The target is the putative uncharacterized protein YPL276W from Saccharomyces cerevisiae.

Target sequence: MSKGKVLLVLYEGGKHAEEQEKLLGCIENELGIRNFIEEQGYELVTTIDKDPEPTSTVDRELKDAEIVITTPFFPAYISRNRIAEAPNLKLCVTAGVGSDHVDLEAANERKITVTEVTGSNVVSVAEHVMATILVLIRNYNGGHQ

Starting minibinder: SSSEAARERRRAFRFFMERQREIEEEREETGDEELYELALMELTAIFIALMYIVEKNADDDNN

The two are predicted to dock like this:
């Protein structure tokens, strides 16, 4: 049994994925992360099937996910109902600006951390992320105020 | 152990930097700035997930 599950909701890369196999973010490439996640004892599930609620792959796979990663383009909505069906969910990360697709009130009630990536300086973002994650882990049952 | 956790943190950061370098190379080859920004944001979001896992495993090992 895995230590946890990451659900990665991506989009089709299409021609870009065929021409630029090392680029991240499209379902076809999985960003080269599968081996890393699996070596840590986690399961990785990737999908583009996010609609309609409640019958999509997102609905099925979010139920036991600990981490969900979404994109701002054609986002998978992390609705109150989806959160209610996902008792293990602890971290929502958006690749891009915005969290309008996440029911923040429901997430806060469940102590789910919601974060977004907005970055032009990769190193500075990585350093900030390290500090934030350390705080999250030390308070993961209670959340950070 | 604490040295093992530090090793895994370095692995995650090395993975991130190597992928960032690859994305930069593709930008230089293609000139596609929009795809570059998207790829970089997605890499960083994934790095957040990786670091959460590494730190959670380190914390679990101490309990």
């Amino acid at each position: 049994m895995s230590k946890g599950k990451v659900l990665l909701v991506l989009y089709e890369g299409g021609k870009h994925a065929e021409e630029q196999e090392k680029l991240l973010g499209c379902i076809e490439n999985e960003l080269g992360i599968r081996n890393f996640i699996e070596e840590q004892g986690y399961e990785l599930v990737t999908t583009i099937d996010k609609d309609p609620e409640p019958t999509s792959t997102v609905d099925r796979e979010l139920k036991d996910a600990e981490i969900v990663i979404t994109t701002p383009f054609f986002p998978a909505y992390i609705s109150r109902n989806r959160i209610a069906e996902a008792p293990n969910l602890k971290l929502c990360v958006t690749a891009g600006v915005g969290s309008d697709h996440v029911d923040l009130e429901a997430a806060n009630e469940r102590k789910i951390t919601v974060t977004e990536v907005t970055g032009s300086n990769v190193v500075s973002v990585a350093e900030h992320v390290m500090a934030t994650i350390l705080v999250l882990i030390r308070n993961y049952n209670g959340g950070h105020q | 152990s604490s040295s093992e956790a530090a090793r895994e943190r370095r692995r995650a950061f090395r993975f991130f930097m190597e992928r960032q370098r690859e994305i930069e190379e593709e930008r230089e080859e293609t000139g596609d700035e929009e795809l570059y920004e998207l790829a970089l944001m997605e890499l960083t979001a994934i790095f957040i997930a990786l670091m959460y896992i590494v730190e959670k495993n380190a914390d679990d090992d101490n309990n």

All structures and binding effects here come from computed models of the complex, not from measurements.

The first candidate carries E8N in the binder's first helix, where Glu8 hydrogen-bonds to target Gln40. Predicted binding is slightly stronger, and this becomes the current lead. Asn8 keeps the bond, suggesting that a shorter, neutral side chain is enough for this partner.

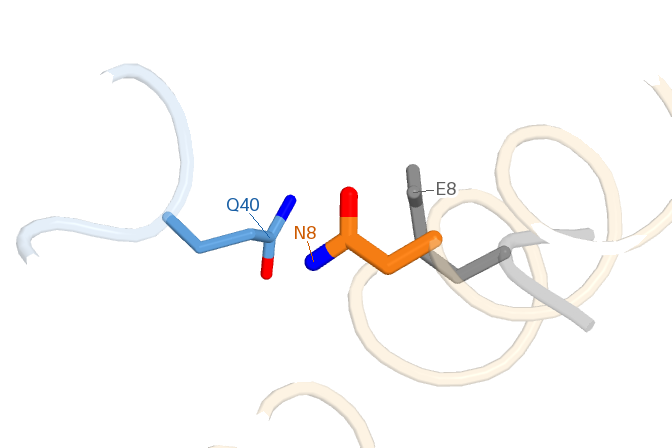
E8N beside target Gln40, with the old side chain in gray, the new one in orange and the target in blue. Each close-up shows one of several predicted models, with close polar atoms joined by dashes; a bond that most other predictions lack is treated as absent in the text.

E26L replaces a first-helix glutamate that hydrogen-bonds to target Gln20 and rests against Leu23. Predicted affinity is about the same, so the substitution is dropped. Leu26 lies against target Gln20 and Lys22, perhaps making up in packing what it loses in hydrogen bonding.

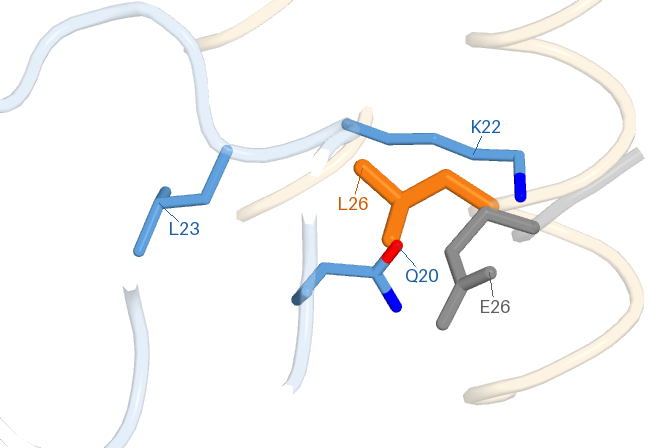
E26L with target Gln20, Lys22 and Leu23.

Near the end of the second helix, D59N neutralizes an aspartate with no consistent target contact. The modelled interface holds level, and the current lead stays. Asn59 only grazes target Ile137 and Asn141, so it is probably too peripheral to matter.

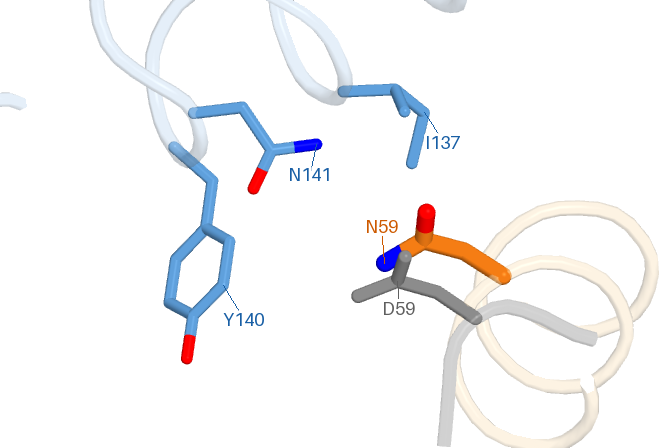
D59N near target Ile137, Tyr140 and Asn141.

A12V enlarges a first-helix alanine that sits against target Phe36. The substitution is computed to be favorable and joins the current lead. Val12 meets the same ring, and its extra methyl groups likely cover that hydrophobic surface more fully. Binder Arg19 and Glu42 also gain contacts with target Leu24.

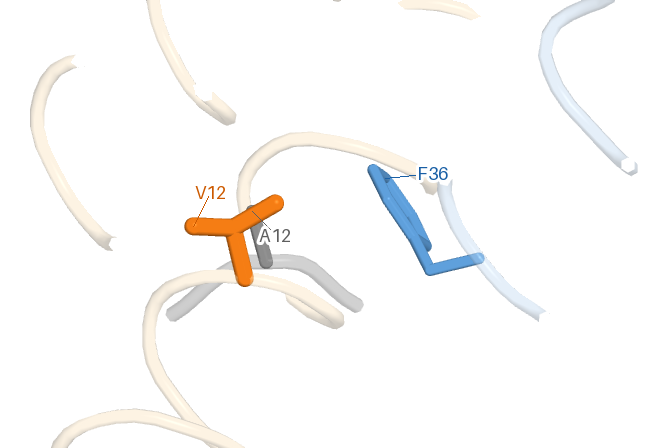
A12V next to target Phe36.

The next candidate combines E22G, E26L, L38K and D59A. In the current lead, Glu22 touches target Lys22 and Leu38 touches target Phe73, while Glu26 skims target Gln20 and Asp59 skims target Tyr140 and Asn141. Predicted binding hardly moves, and the set is not kept. Gly22 gives up most of its contact, Leu26 settles against Gln20, Lys38 still reaches Phe73, and Ala59 has no regular partner. Small gains and losses may cancel.

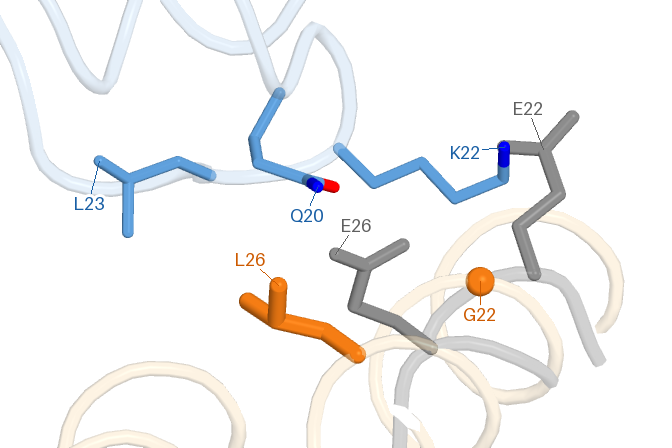
E26L and E22G with target Gln20, Lys22 and Leu23.

E26A, M41Q, M51L and V54I also come together. Binder Glu26 brushes target Gln20; on the second helix, Met41 contacts target Gly96 and Val117, Met51 target Ile133, and Val54 target Phe36. Predicted affinity probably decreases, so the current lead stands. Ala26 remains marginal and Gln41 keeps the same partners, but the binder shifts, with Leu51 now on target Met130 and Ile54 on target Gln40. Binder Arg11 and Val12 also leave Phe36. Losing these contacts may be the cost, though no single substitution can be blamed.

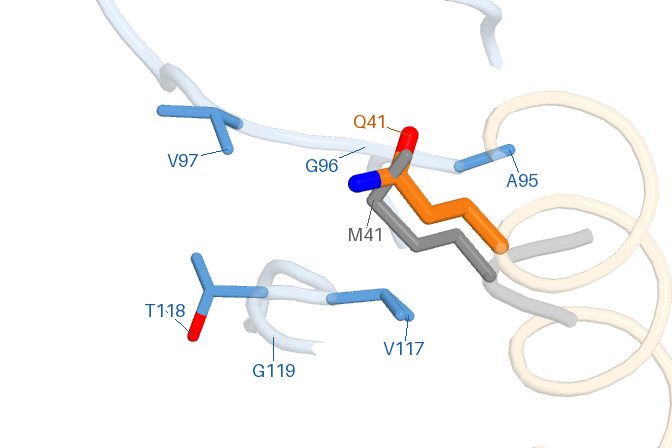
M41Q among target Ala95 to Val97 and Val117 to Gly119.

F16V shrinks a first-helix phenylalanine lying on target Val125 and Val129. It is computed to be roughly neutral, and Phe16 stays. Val16 scarcely reaches Val129, but binder Ala6 and Arg9 pick up target Tyr140 and binder Phe13 meets target Ile133, which may compensate.

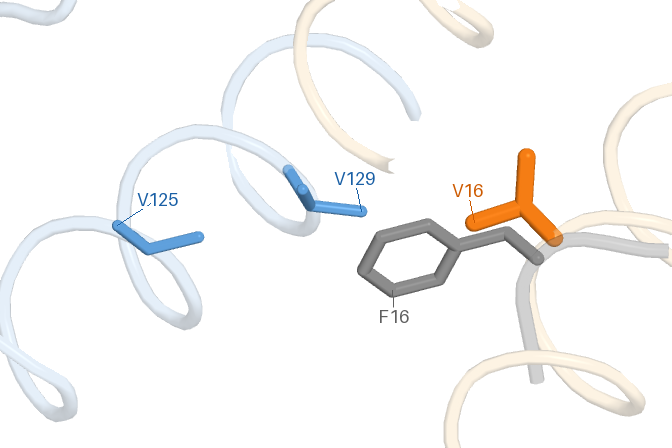
F16V with target Val125 and Val129.

L40V shortens a second-helix leucine that rests on target Val122. The modelled interface deteriorates, and the candidate is discarded. Val40 has no stable contact, and the binder moves, losing the contacts of Phe15 with target Ile33 and Phe16 with target Val125. Leucine's reach likely helps seat the helix, and beta-branched valine is also a poorer helix former.

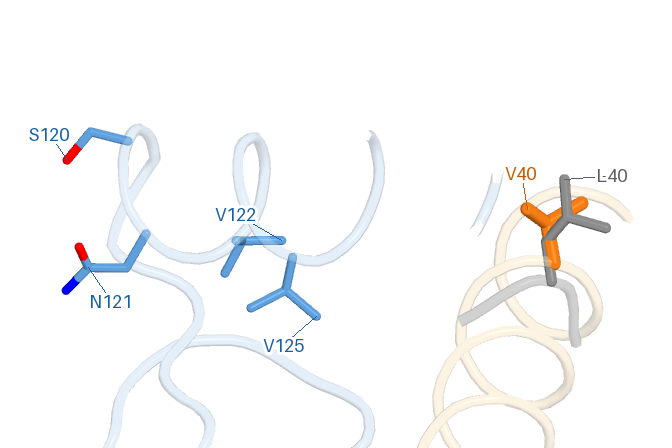
L40V near target Ser120, Asn121, Val122 and Val125.

On its own, D59A trims the aspartate that grazes target Tyr140 and Asn141. Predicted affinity is essentially unchanged, as is the current lead. Ala59 just brushes Tyr140, again suggesting that this position contributes little.

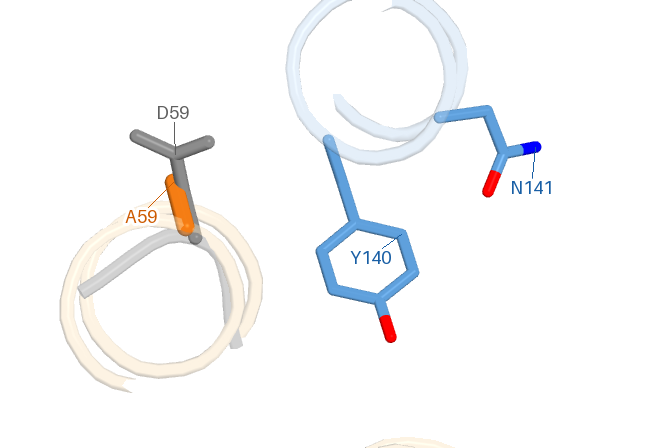
D59A beside target Tyr140 and Asn141.

M41Q alone puts an amide where methionine touches target Gly96 and Val117. Predicted binding is comparable, and Met41 is retained. Gln41 touches both residues too, so side-chain length may count for more here than hydrophobicity.

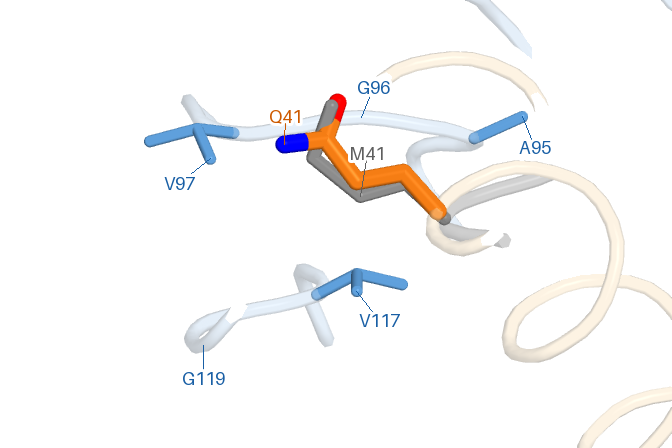
M41Q with target Ala95, Gly96, Val97, Val117 and Gly119.

E37M replaces a second-helix glutamate lying against target Ser120. The modelled interface neither improves nor deteriorates, and the candidate is set aside. Met37 contacts neighboring Gly119 instead, apparently an even trade along the same target loop.

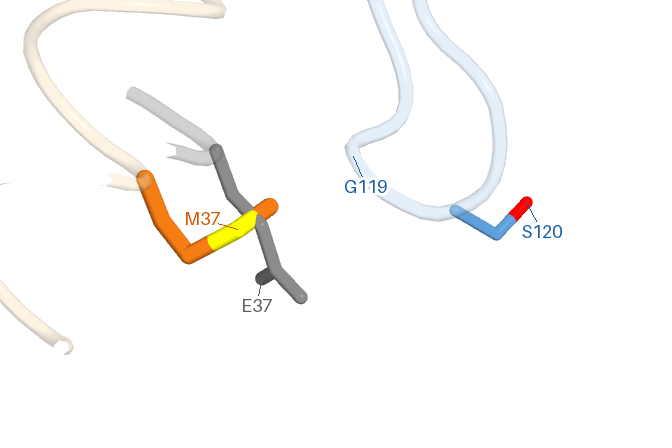
E37M by target Gly119 and Ser120.

Another candidate joins F15W, E26L, E37M and E42Q. Beforehand, binder Phe15 rests on target Ile33, Glu26 skims target Gln20 and Glu37 touches target Ser120. Glu42, on the second helix, hydrogen-bonds to target Tyr11 and the backbone of Leu24 and Gly25. Predicted affinity increases, and all four substitutions enter the current lead.

Trp15 now hydrogen-bonds to the backbone of target Leu31, which a phenylalanine side chain cannot do. Gln42 bonds to target Thr71 and lies against Gly25 and Pro72. Leu26 meets target Gln20, while Met37 makes only glancing contacts. Since E26L and E37M are each neutral alone, Trp15 and Gln42 are the likelier contributors, but this candidate cannot separate them.

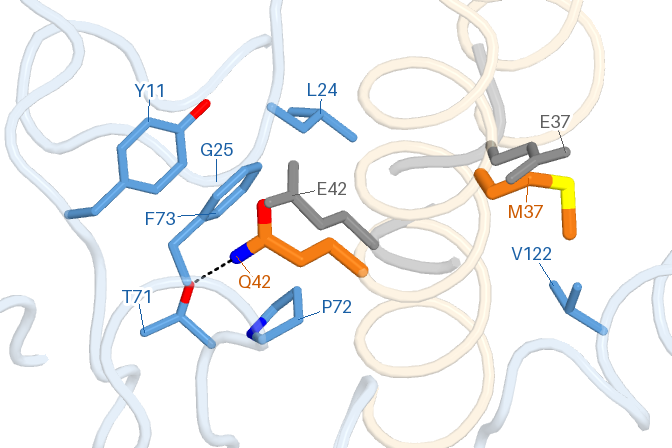
E42Q and E37M with target Tyr11, Leu24, Gly25, Thr71, Pro72, Phe73 and Val122.

L38K puts a charge where a second-helix leucine covers target Pro72 and Phe73. There is little change in predicted binding, so Leu38 remains. Lys38 keeps the Phe73 contact, plausibly because its hydrocarbon stem can stand in for leucine.

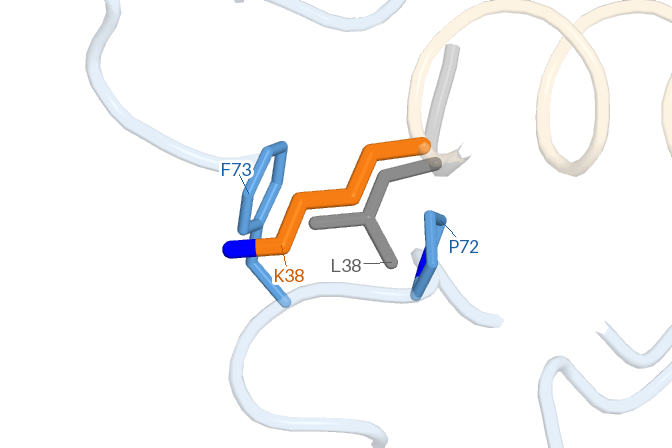
L38K against target Pro72 and Phe73.

E22G, L38K, A39L and L43A are tried as a group. Binder Glu22 forms a salt bridge with target Lys22, Leu38 covers target Pro72 and Phe73, and neither Ala39 nor Leu43 has a regular partner. The combination is computed to be about neutral and is not adopted. Gly22 loses the bridge, Lys38 keeps both contacts, Leu39 reaches Phe73, and Ala43 stays uninvolved. The added packing may offset the lost charge pair.

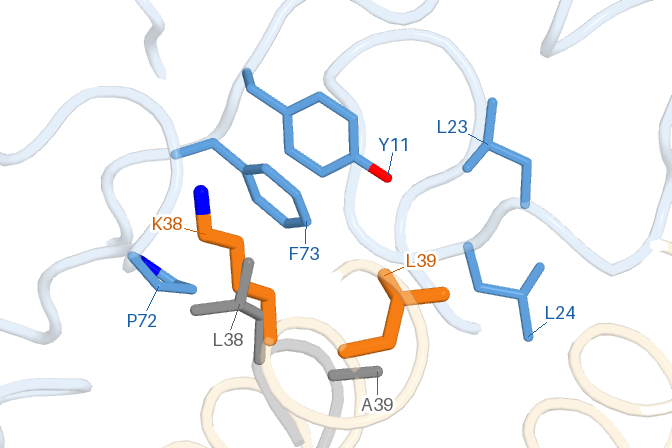
L38K and A39L with target Tyr11, Leu23, Leu24, Pro72 and Phe73.

Q42E restores the acid where glutamine bonds to target Thr71 and touches Gly25 and Pro72. Predicted binding is weaker, so Gln42 stays. Glu42 bonds to the Gly25 backbone and still meets Pro72, but lacks the Thr71 bond. This reversal isolates a benefit of glutamine in the current lead, probably because an amide can both donate and accept hydrogen bonds and costs less to bury than a charge.

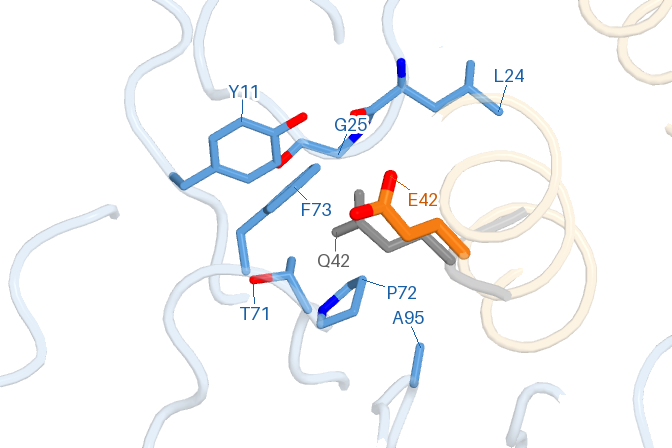
Q42E amid target Tyr11, Leu24, Gly25, Thr71, Pro72, Phe73 and Ala95.

F16I swaps out the ring that now rests on target Val129. It is computed to be unfavorable and is dropped. Ile16 contacts target Val122 instead, while binder Leu40 loses Val122 and binder Phe13 loses target Ile133. Because valine is tolerated here in an earlier lead, the cause may be this rearrangement rather than a strict need for an aromatic ring.

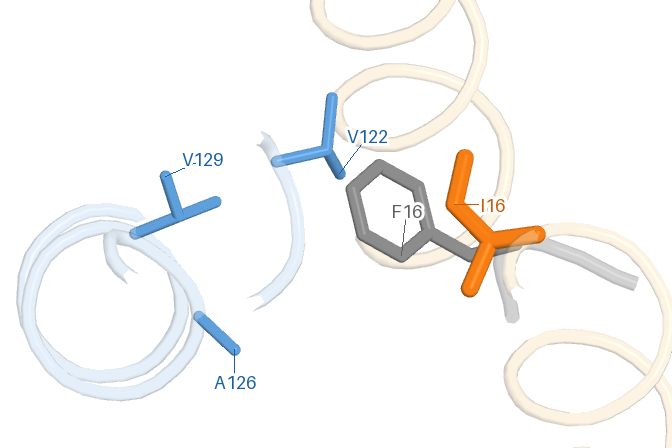
F16I with target Val122, Ala126 and Val129.

I46M alters a second-helix isoleucine nestled against target Leu8 and Ile33. Predicted affinity decreases, leaving the current lead in place. Met46 keeps Leu8 but exchanges Ile33 for target Leu31. The compact, branched isoleucine likely fits this hydrophobic patch better than a longer, flexible chain.

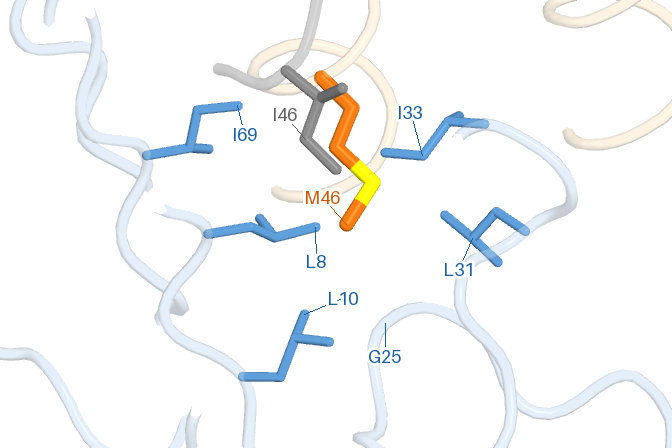
I46M among target Leu8, Leu10, Gly25, Leu31, Ile33 and Ile69.

The best design overall carries E8N, A12V, F15W, E26L, E37M and E42Q. Its predicted binding is far stronger than the starting design's, and its interface is modelled with confidence.

Final sequence: SSSEAARNRRRVFRWFMERQREIEELREETGDEELYMLALMQLTAIFIALMYIVEKNADDDNN

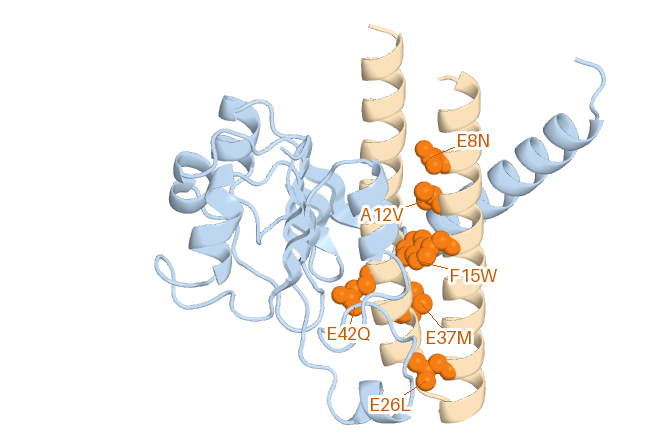
The whole final complex, with the target in pale blue, the binder in pale orange and the side chains that differ from the start as orange spheres.

For this target, the predictions favor well-fitted hydrophobic side chains supported by neutral hydrogen bonders. The clearest preferences on the binder are valine at 12 against target Phe36, leucine at 40 reaching target Val122, isoleucine at 46 against target Leu8 and Ile33, and glutamine at 42 bonding to target Thr71. Asparagine at 8, facing target Gln40, has a slight edge, and Phe16 is worth keeping on target Val129. Trp15 adds a bond to the target backbone, though its own effect is never isolated. Binder Ile48, Leu50, Tyr52, Ile53 and Asn57 extend the modelled interface but are never varied.

Binder positions 26, 37, 38, 41 and 59 tolerate the single substitutions tried, with little predicted effect. The models argue against shortening Leu40 to valine, returning a negative charge to 42, and placing isoleucine at 16 or methionine at 46. More tentatively, they disfavor combinations that pull binder positions 11, 12 and 54 away from target Phe36.